Biochemist: The target is protein adenylyltransferase: MKTLEEIISILKKHRDEIKREFKAEIIGVFGSYARGEGKPDSDIDILVRFMEGATVFDLVGLAEYLEEKLGVRVDIVSERALRPELKDRILKEVVIV

The starting antibody Fv, numbered sequentially along each chain, is: VH: QVQLVQSGAEVKKPGSSVKVSCKASGYWSDDYLISWVRQAPGQGLEYLGYIALQTGEINYNDKFKGRVTITADKSTSTAYMELSSLRSEDTAVYYCARAFMQGYVYKFDVWGQGTMVTVSS VL: DVVMTQSPLSLPVTLGQPASISCRSSQSLSDKRDLRFFYWFQQRPGQSPRRLIYKVSNRASGVPDRFSGSGSGTDFTLKISRVEAEDVGVYYCMQFVQNTMTFGQGTKLEIK

Backbone model:
Amino acid sequence: MKTLEEIISILKKHRDEIKREFKAEIIGVFGSYARGEGKPDSDIDILVRFMEGATVFDLVGLAEYLEEKLGVRVDIVSERALRPELKDRILKEVVIV
Amino acid sequence: QVQLVQSGAEVKKPGSSVKVSCKASGYWSDDYLISWVRQAPGQGLEYLGYIALQTGEINYNDKFKGRVTITADKSTSTAYMELSSLRSEDTAVYYCARAFMQGYVYKFDVWGQGTMVTVSS
Amino acid sequence: DVVMTQSPLSLPVTLGQPASISCRSSQSLSDKRDLRFFYWFQQRPGQSPRRLIYKVSNRASGVPDRFSGSGSGTDFTLKISRVEAEDVGVYYCMQFVQNTMTFGQGTKLEIK
């Protein structure tokens, strides 16, 4: 099981490719992995900002790409799709990449 | 468990507009894609457009470009499709369908009950 | 524009016999990402369409295992190993590619 530190390192390493290929900027990791409660079967919650012109194909492509790089299922949450009632909580716990 | 409930049947005159609503039960999650499809009597399914909240993408079928407007209201978990400059050939049942991403695919798992729109003079 | 062509458009089948429905895309779906977005839907008489197959070959929840999907490139197939009375309806292939959902014309399955 990868540690949060390893996950962040991988995300940083691929930042430019992610932006170029998927029109996306990784904001950070949140959820169970960010709280130190991650388990081997837990998805990694990743907060993302999609740039103008991004499509659902960029979202799906990014999810597949990140699972390949991380070896763990990912749950991509778009910053623009965050529910207002959870936004402050998520942004407070997010570990910036 | 999600249900999509659409607004009721409408009878419209040529040249007018119709706005069909599609309300999702429960929270509107960030993984929803709401697509609009119509079916003229005795005919097949025809795509109109979709809205994807995660990316902010709104896409329209070029055939209807300029006549279709798709919007969504997160606070009410409701998507809308408005078709303007109605013609008799726009008579159809209009469906919304929800998709969400799982396992790197969008699953179109829930369809609304349909809204009959009749355009007649 | 992508065009999806179904064959046959009308399919009379004897109860208990197999059925096969073909769908051909005007553009090859050889990219791994495009194959993710190939679907079959079933529409029973008087009902909304309902999910049947996603990702070419995966059965949606609640779909009996007598339904199977296959294909790649331009050619895709839906098979029903043994047709039952409840299978009457119209079957549509659909691909979601180039930001567009494109349906086949539909295949009407009837019991002879």

Structural biologist: All the structures and binding effects we discuss are computed, not measured.

Biochemist: The first trial is heavy L33D + light R36F. What happens?

Structural biologist: Heavy L33 rests on target V56, while light R36 touches target V60 and salt-bridges to E64. The pair is computed to be unfavorable, with no reliable placement on the target. Putting charge beside a valine or losing the salt bridge could be responsible. The start remains the incumbent.

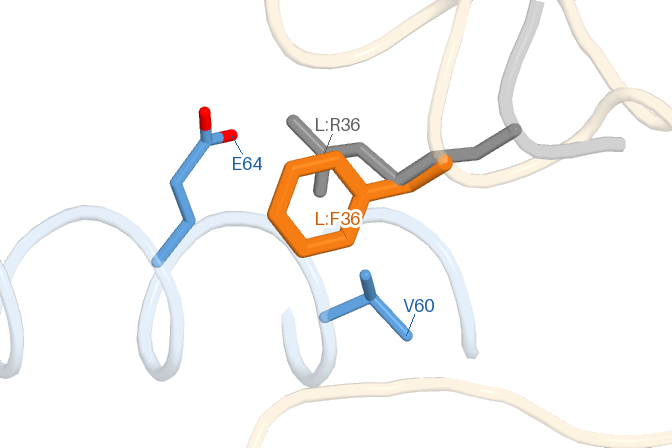
Light R36F near target V60 and E64, with the old side chain gray, the new orange and target residues blue. These views use one predicted model apiece and draw its polar contacts as dashes; a bond that most other predictions lack is treated as absent in the text.

Biochemist: What about heavy D30R?

Structural biologist: The aspartate grazes target V77 and A81. The replacement comes out neutral and is not kept. Arginine contacts target V77 and salt-bridges to D75, but heavy Y104 loses its hydrogen bond to target E67, perhaps cancelling the gain.

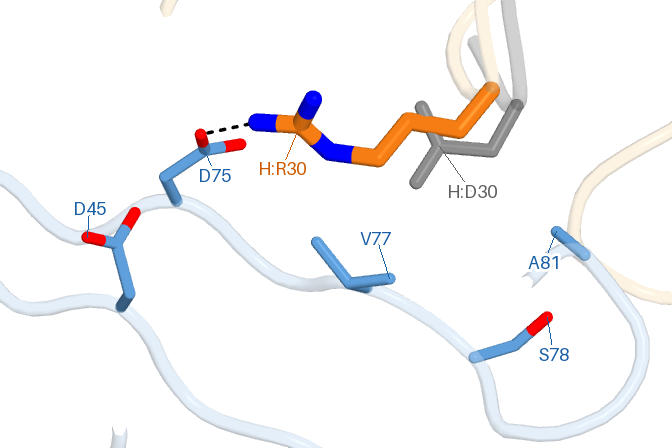
Heavy D30R with target D75, V77 and A81.

Biochemist: And heavy Y106M?

Structural biologist: The tyrosine lies against target V56 and V60. Methionine is computed to be favorable, giving a new incumbent. It keeps the V56 contact, and heavy Y32 now reaches target L59, although hydrogen bonds to target I76 and E67 disappear. A flexible side chain may let neighboring loops settle better.

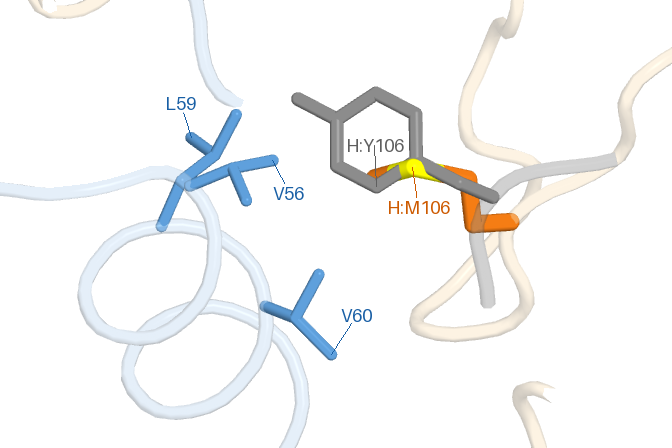
Heavy Y106M with target V56, L59 and V60.

Biochemist: How does heavy S29Q + M106Y fare?

Structural biologist: Heavy S29 skims target V77, A81 and R83, and heavy M106 touches target V56. Together the replacements are computed to be unfavorable. Glutamine finds no lasting contact, while tyrosine covers target V56, L59 and V60 and heavy Y32 leaves L59. This fits a preference for methionine, though glutamine may contribute.

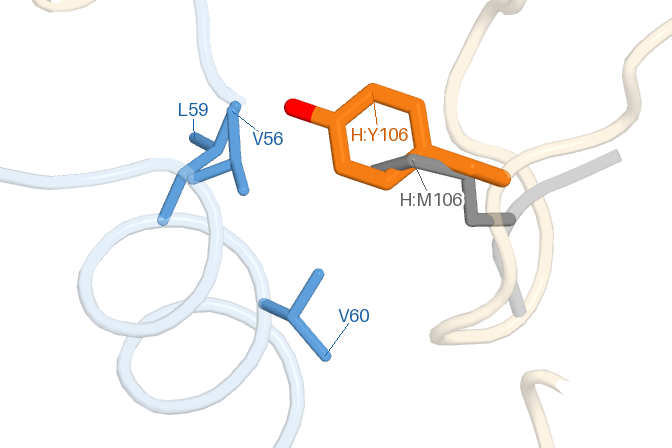
Heavy M106Y with target V56, L59 and V60.

Biochemist: What does heavy W28I do?

Structural biologist: The tryptophan leans on target A81 and R83. The computed effect is neutral, so the incumbent stays. Isoleucine only brushes target R83 and L86, suggesting that the large ring adds little here.

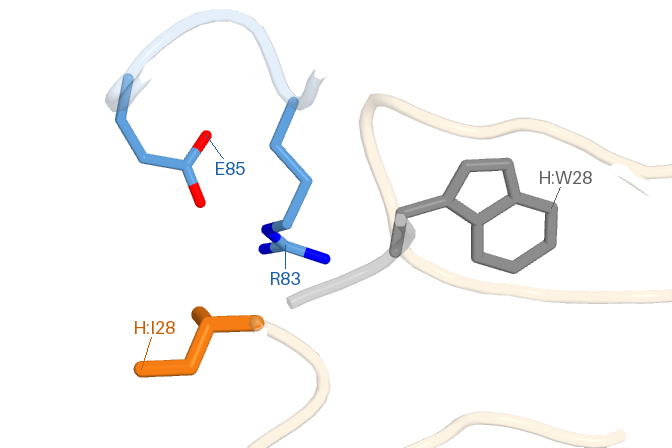
Heavy W28I near target R83 and E85, with the old binder overlaid on the new pose.

Biochemist: And heavy E57D?

Structural biologist: The glutamate touches target T55 and hydrogen-bonds to the backbone of target V56. Aspartate is computed to be strongly favorable and is carried forward. Its own contacts are the same, but heavy Y50 and A52 now meet target V56, and heavy T55 bonds to that residue's backbone. Being one methylene shorter, aspartate probably draws CDR-H2 closer.

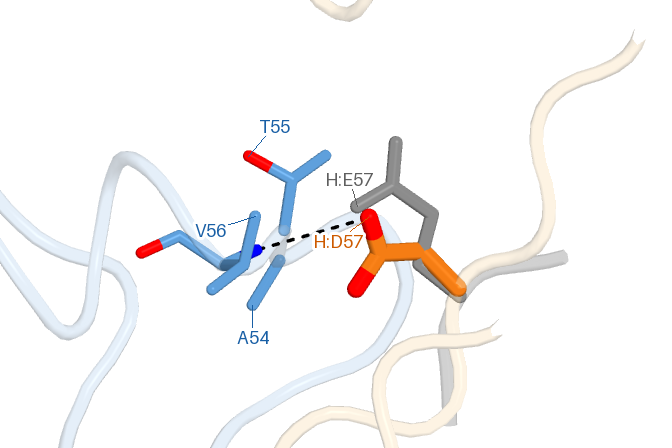
Heavy E57D with target A54, T55 and V56.

Biochemist: What comes of heavy Y50F + Y104I?

Structural biologist: Heavy Y50 contacts target V56, and heavy Y104 lies along the target helix at A63, E64 and E67. This trial is computed to be strongly unfavorable and yields no dependable pose. Both positions lose a hydroxyl and one loses its ring, but those effects cannot be separated.

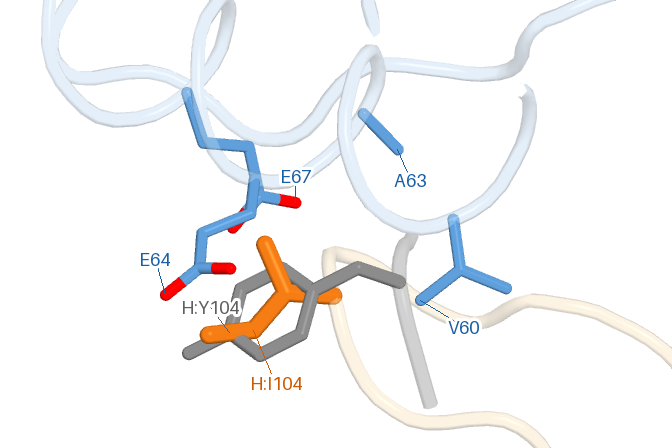
Heavy Y104I with target A63, E64 and E67.

Biochemist: How about heavy L53S?

Structural biologist: The leucine hardly reaches target R80 and A81. Serine is computed to be neutral and is not adopted. It grazes the same residues, so this side chain probably contributes little.

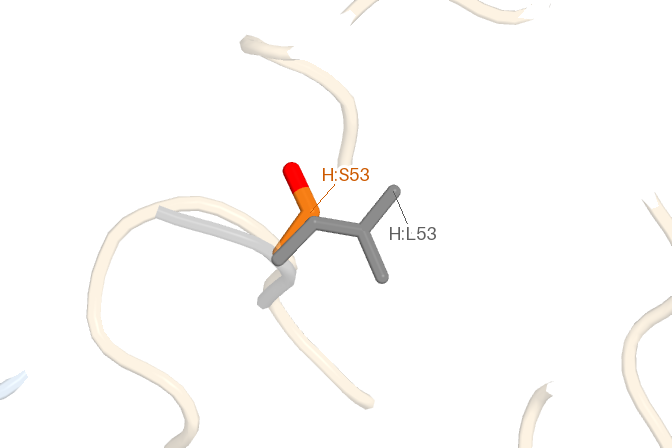
Heavy L53S, with no target residue close enough to draw.

Biochemist: And heavy G103F?

Structural biologist: The glycine lightly touches target A63, R73, V74 and D75. The computed outcome is strongly unfavorable, even though phenylalanine presses against target D43, R73, V74 and D75. The ring may shield charged groups from water, or the loop may need glycine's backbone freedom.

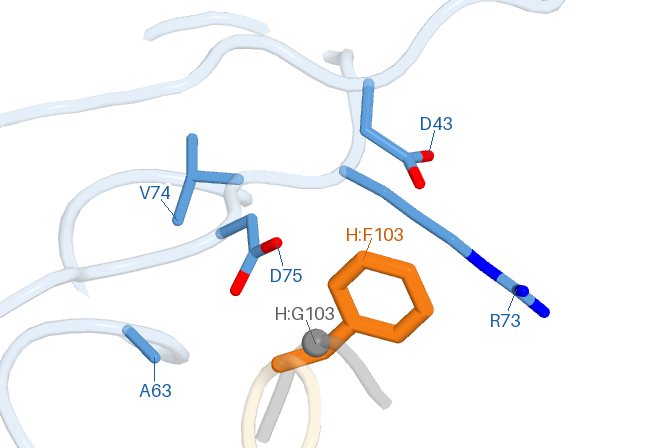
Heavy G103F with target D43, R73, V74 and D75.

Biochemist: What happens with heavy Q54Y + G56K?

Structural biologist: Heavy Q54 touches target L59 and A81 and hydrogen-bonds with S78, while heavy G56 skims target R80. The combination is computed to be strongly unfavorable, and its placement is uncertain. Tyrosine may disrupt the hydrogen bonding, or lysine may repel the target arginine.

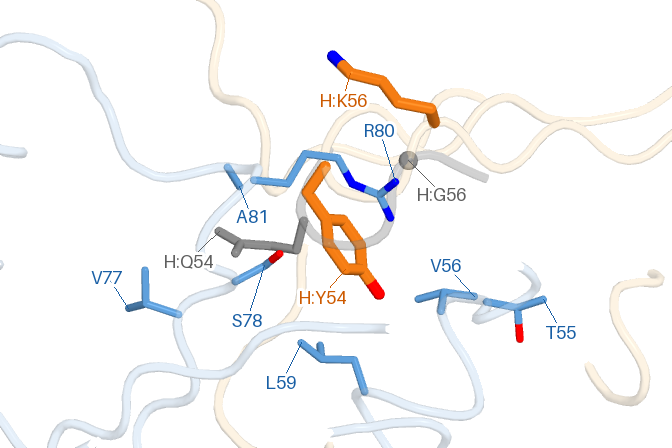
Heavy Q54Y + G56K with target L59, S78, R80 and A81.

Biochemist: And heavy M106R?

Structural biologist: In the incumbent, the methionine just brushes target V56 and V60. Arginine is computed to be strongly unfavorable. No trustworthy pose emerges, but a charge would plausibly be costly beside those hydrophobic valines.

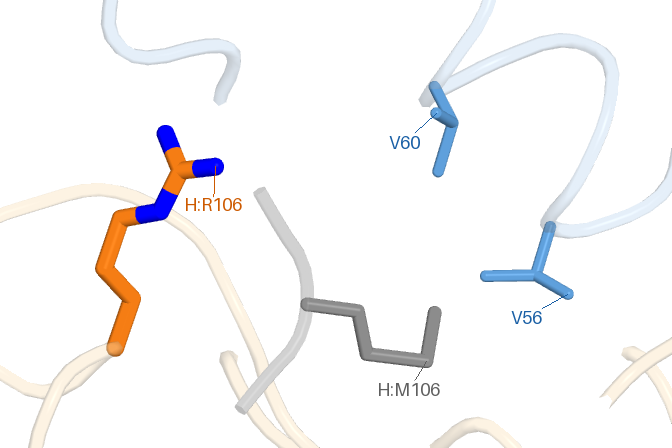
Heavy M106R near target V56 and V60, with the variant overlaid on the earlier design's pose.

Biochemist: What about heavy Q54H + light D34G?

Structural biologist: Heavy Q54 has its contacts with target L59, S78 and A81, whereas light D34 has no stable partner on the target. The result is computed to be strongly unfavorable, with no clear binding geometry. Losing the glutamine is again suspect, though glycine could also loosen CDR-L1.

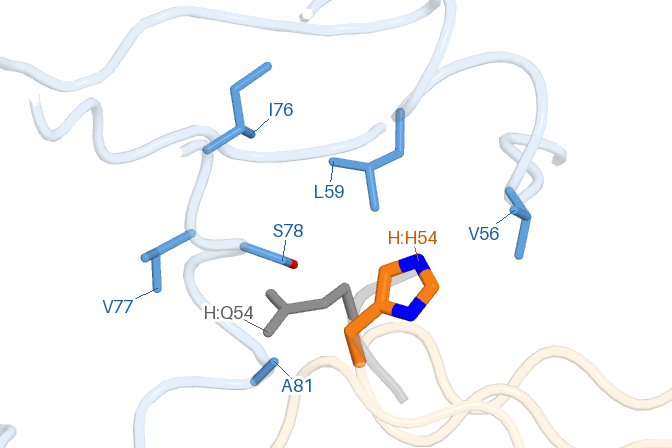
Heavy Q54H with target L59, S78 and A81.

Biochemist: How does heavy Y104A + light N99K compare?

Structural biologist: Heavy Y104 covers target A63, E64 and E67, and light N99 touches target F57. This pair is computed to be favorable and joins the incumbent. Alanine still contacts A63 and E64, and its backbone hydrogen-bonds to E67, while lysine stays on F57. The smaller residue may let CDR-H3 approach the helix, but either replacement could supply the gain.

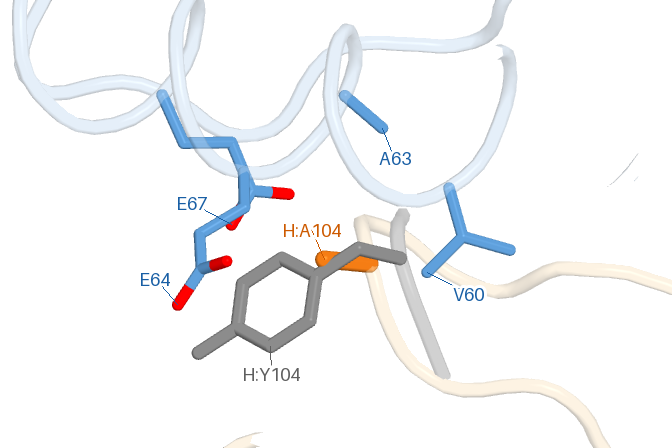
Heavy Y104A with target A63, E64 and E67.

Biochemist: And heavy T55I?

Structural biologist: This threonine nestles among target F50, T55, V56 and L59 and hydrogen-bonds to the V56 backbone. Isoleucine is computed to be unfavorable. It touches target F50, A54, T55 and V56, but that bond is gone, as is the one from heavy Y32 to target I76. The hydroxyl seems more useful than added hydrophobic bulk.

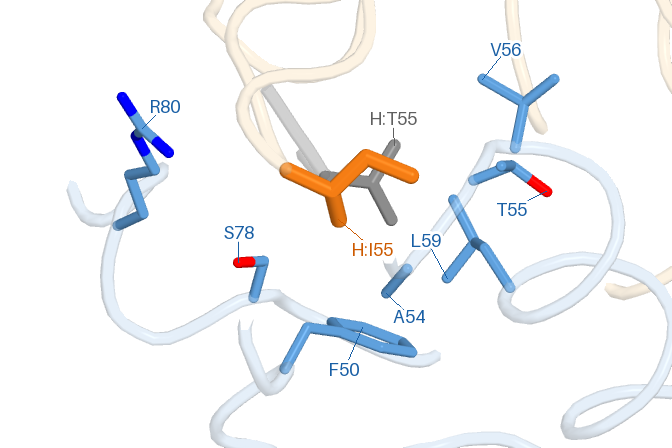
Heavy T55I with target F50, A54, T55, V56 and L59.

Biochemist: What does heavy D57M + M101R do?

Structural biologist: Heavy D57 touches target T55 and bonds to the V56 backbone, while heavy M101 rests on target L59 and V60. Replacing both is computed to be strongly unfavorable. The new methionine contacts target F50, A54 and T55 without that bond. Arginine keeps V60, salt-bridges to target D75 and bonds to the I76 backbone, but leaves L59. These gains apparently cannot repay the losses.

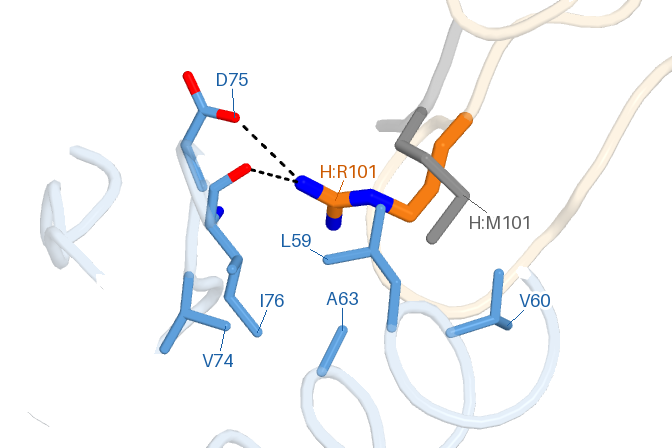
Heavy M101R with target L59, V60, D75 and I76.

Biochemist: And heavy D57E + G103I?

Structural biologist: Heavy D57 holds target T55 and V56, and heavy G103 grazes target A63, E67 and R73 through D75. The pair is computed to be strongly unfavorable and cannot be placed with confidence. That agrees with the earlier preferences for aspartate and glycine, so both replacements may hurt.

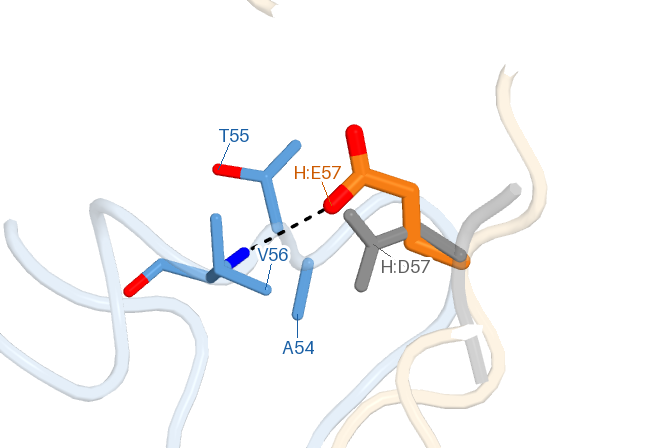
Heavy D57E with target A54, T55 and V56.

Biochemist: Which design ranks highest overall?

Structural biologist: The one with heavy E57D + Y104A + Y106M and light N99K, predicted to be far better than the start, with a confidently modelled interface: VH: QVQLVQSGAEVKKPGSSVKVSCKASGYWSDDYLISWVRQAPGQGLEYLGYIALQTGDINYNDKFKGRVTITADKSTSTAYMELSSLRSEDTAVYYCARAFMQGAVMKFDVWGQGTMVTVSS VL: DVVMTQSPLSLPVTLGQPASISCRSSQSLSDKRDLRFFYWFQQRPGQSPRRLIYKVSNRASGVPDRFSGSGSGTDFTLKISRVEAEDVGVYYCMQFVQKTMTFGQGTKLEIK

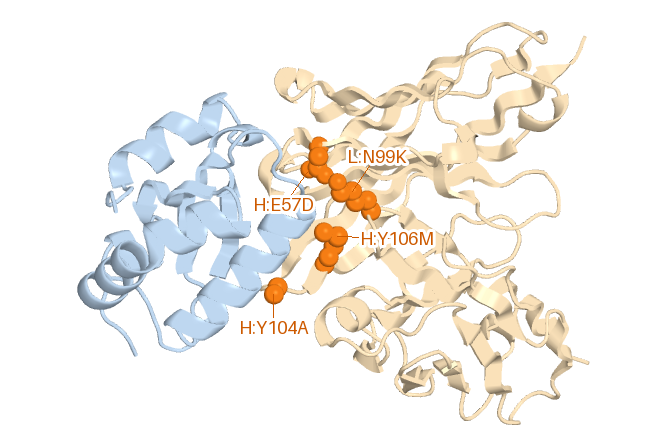
The final complex, with the target pale blue, the binder pale orange and side chains that differ from the start as orange spheres.

Biochemist: What does this target want from a binder?

Structural biologist: The predictions favor hydrophobic cover for its helical patch of V56, F57, L59 and V60, supplied by heavy Y32, L33, Y50, A52 and M101 and light F37 and F96. Polar anchors surround it: heavy T55 and D57 bond to the target V56 backbone, heavy Q54 bonds to target S78, and light R36 pairs with target E64.

In the heavy chain, they favor a short acid at 57, threonine's hydroxyl at 55, flexible, uncharged methionine at 106 and glycine at 103. Alanine at 104 has support only alongside light K99, while heavy 28, 30 and 53 appear tolerant. They argue against charged side chains facing the target's valine side chains, bulk at heavy 103, and trading CDR-H2 hydrogen bonds for extra packing.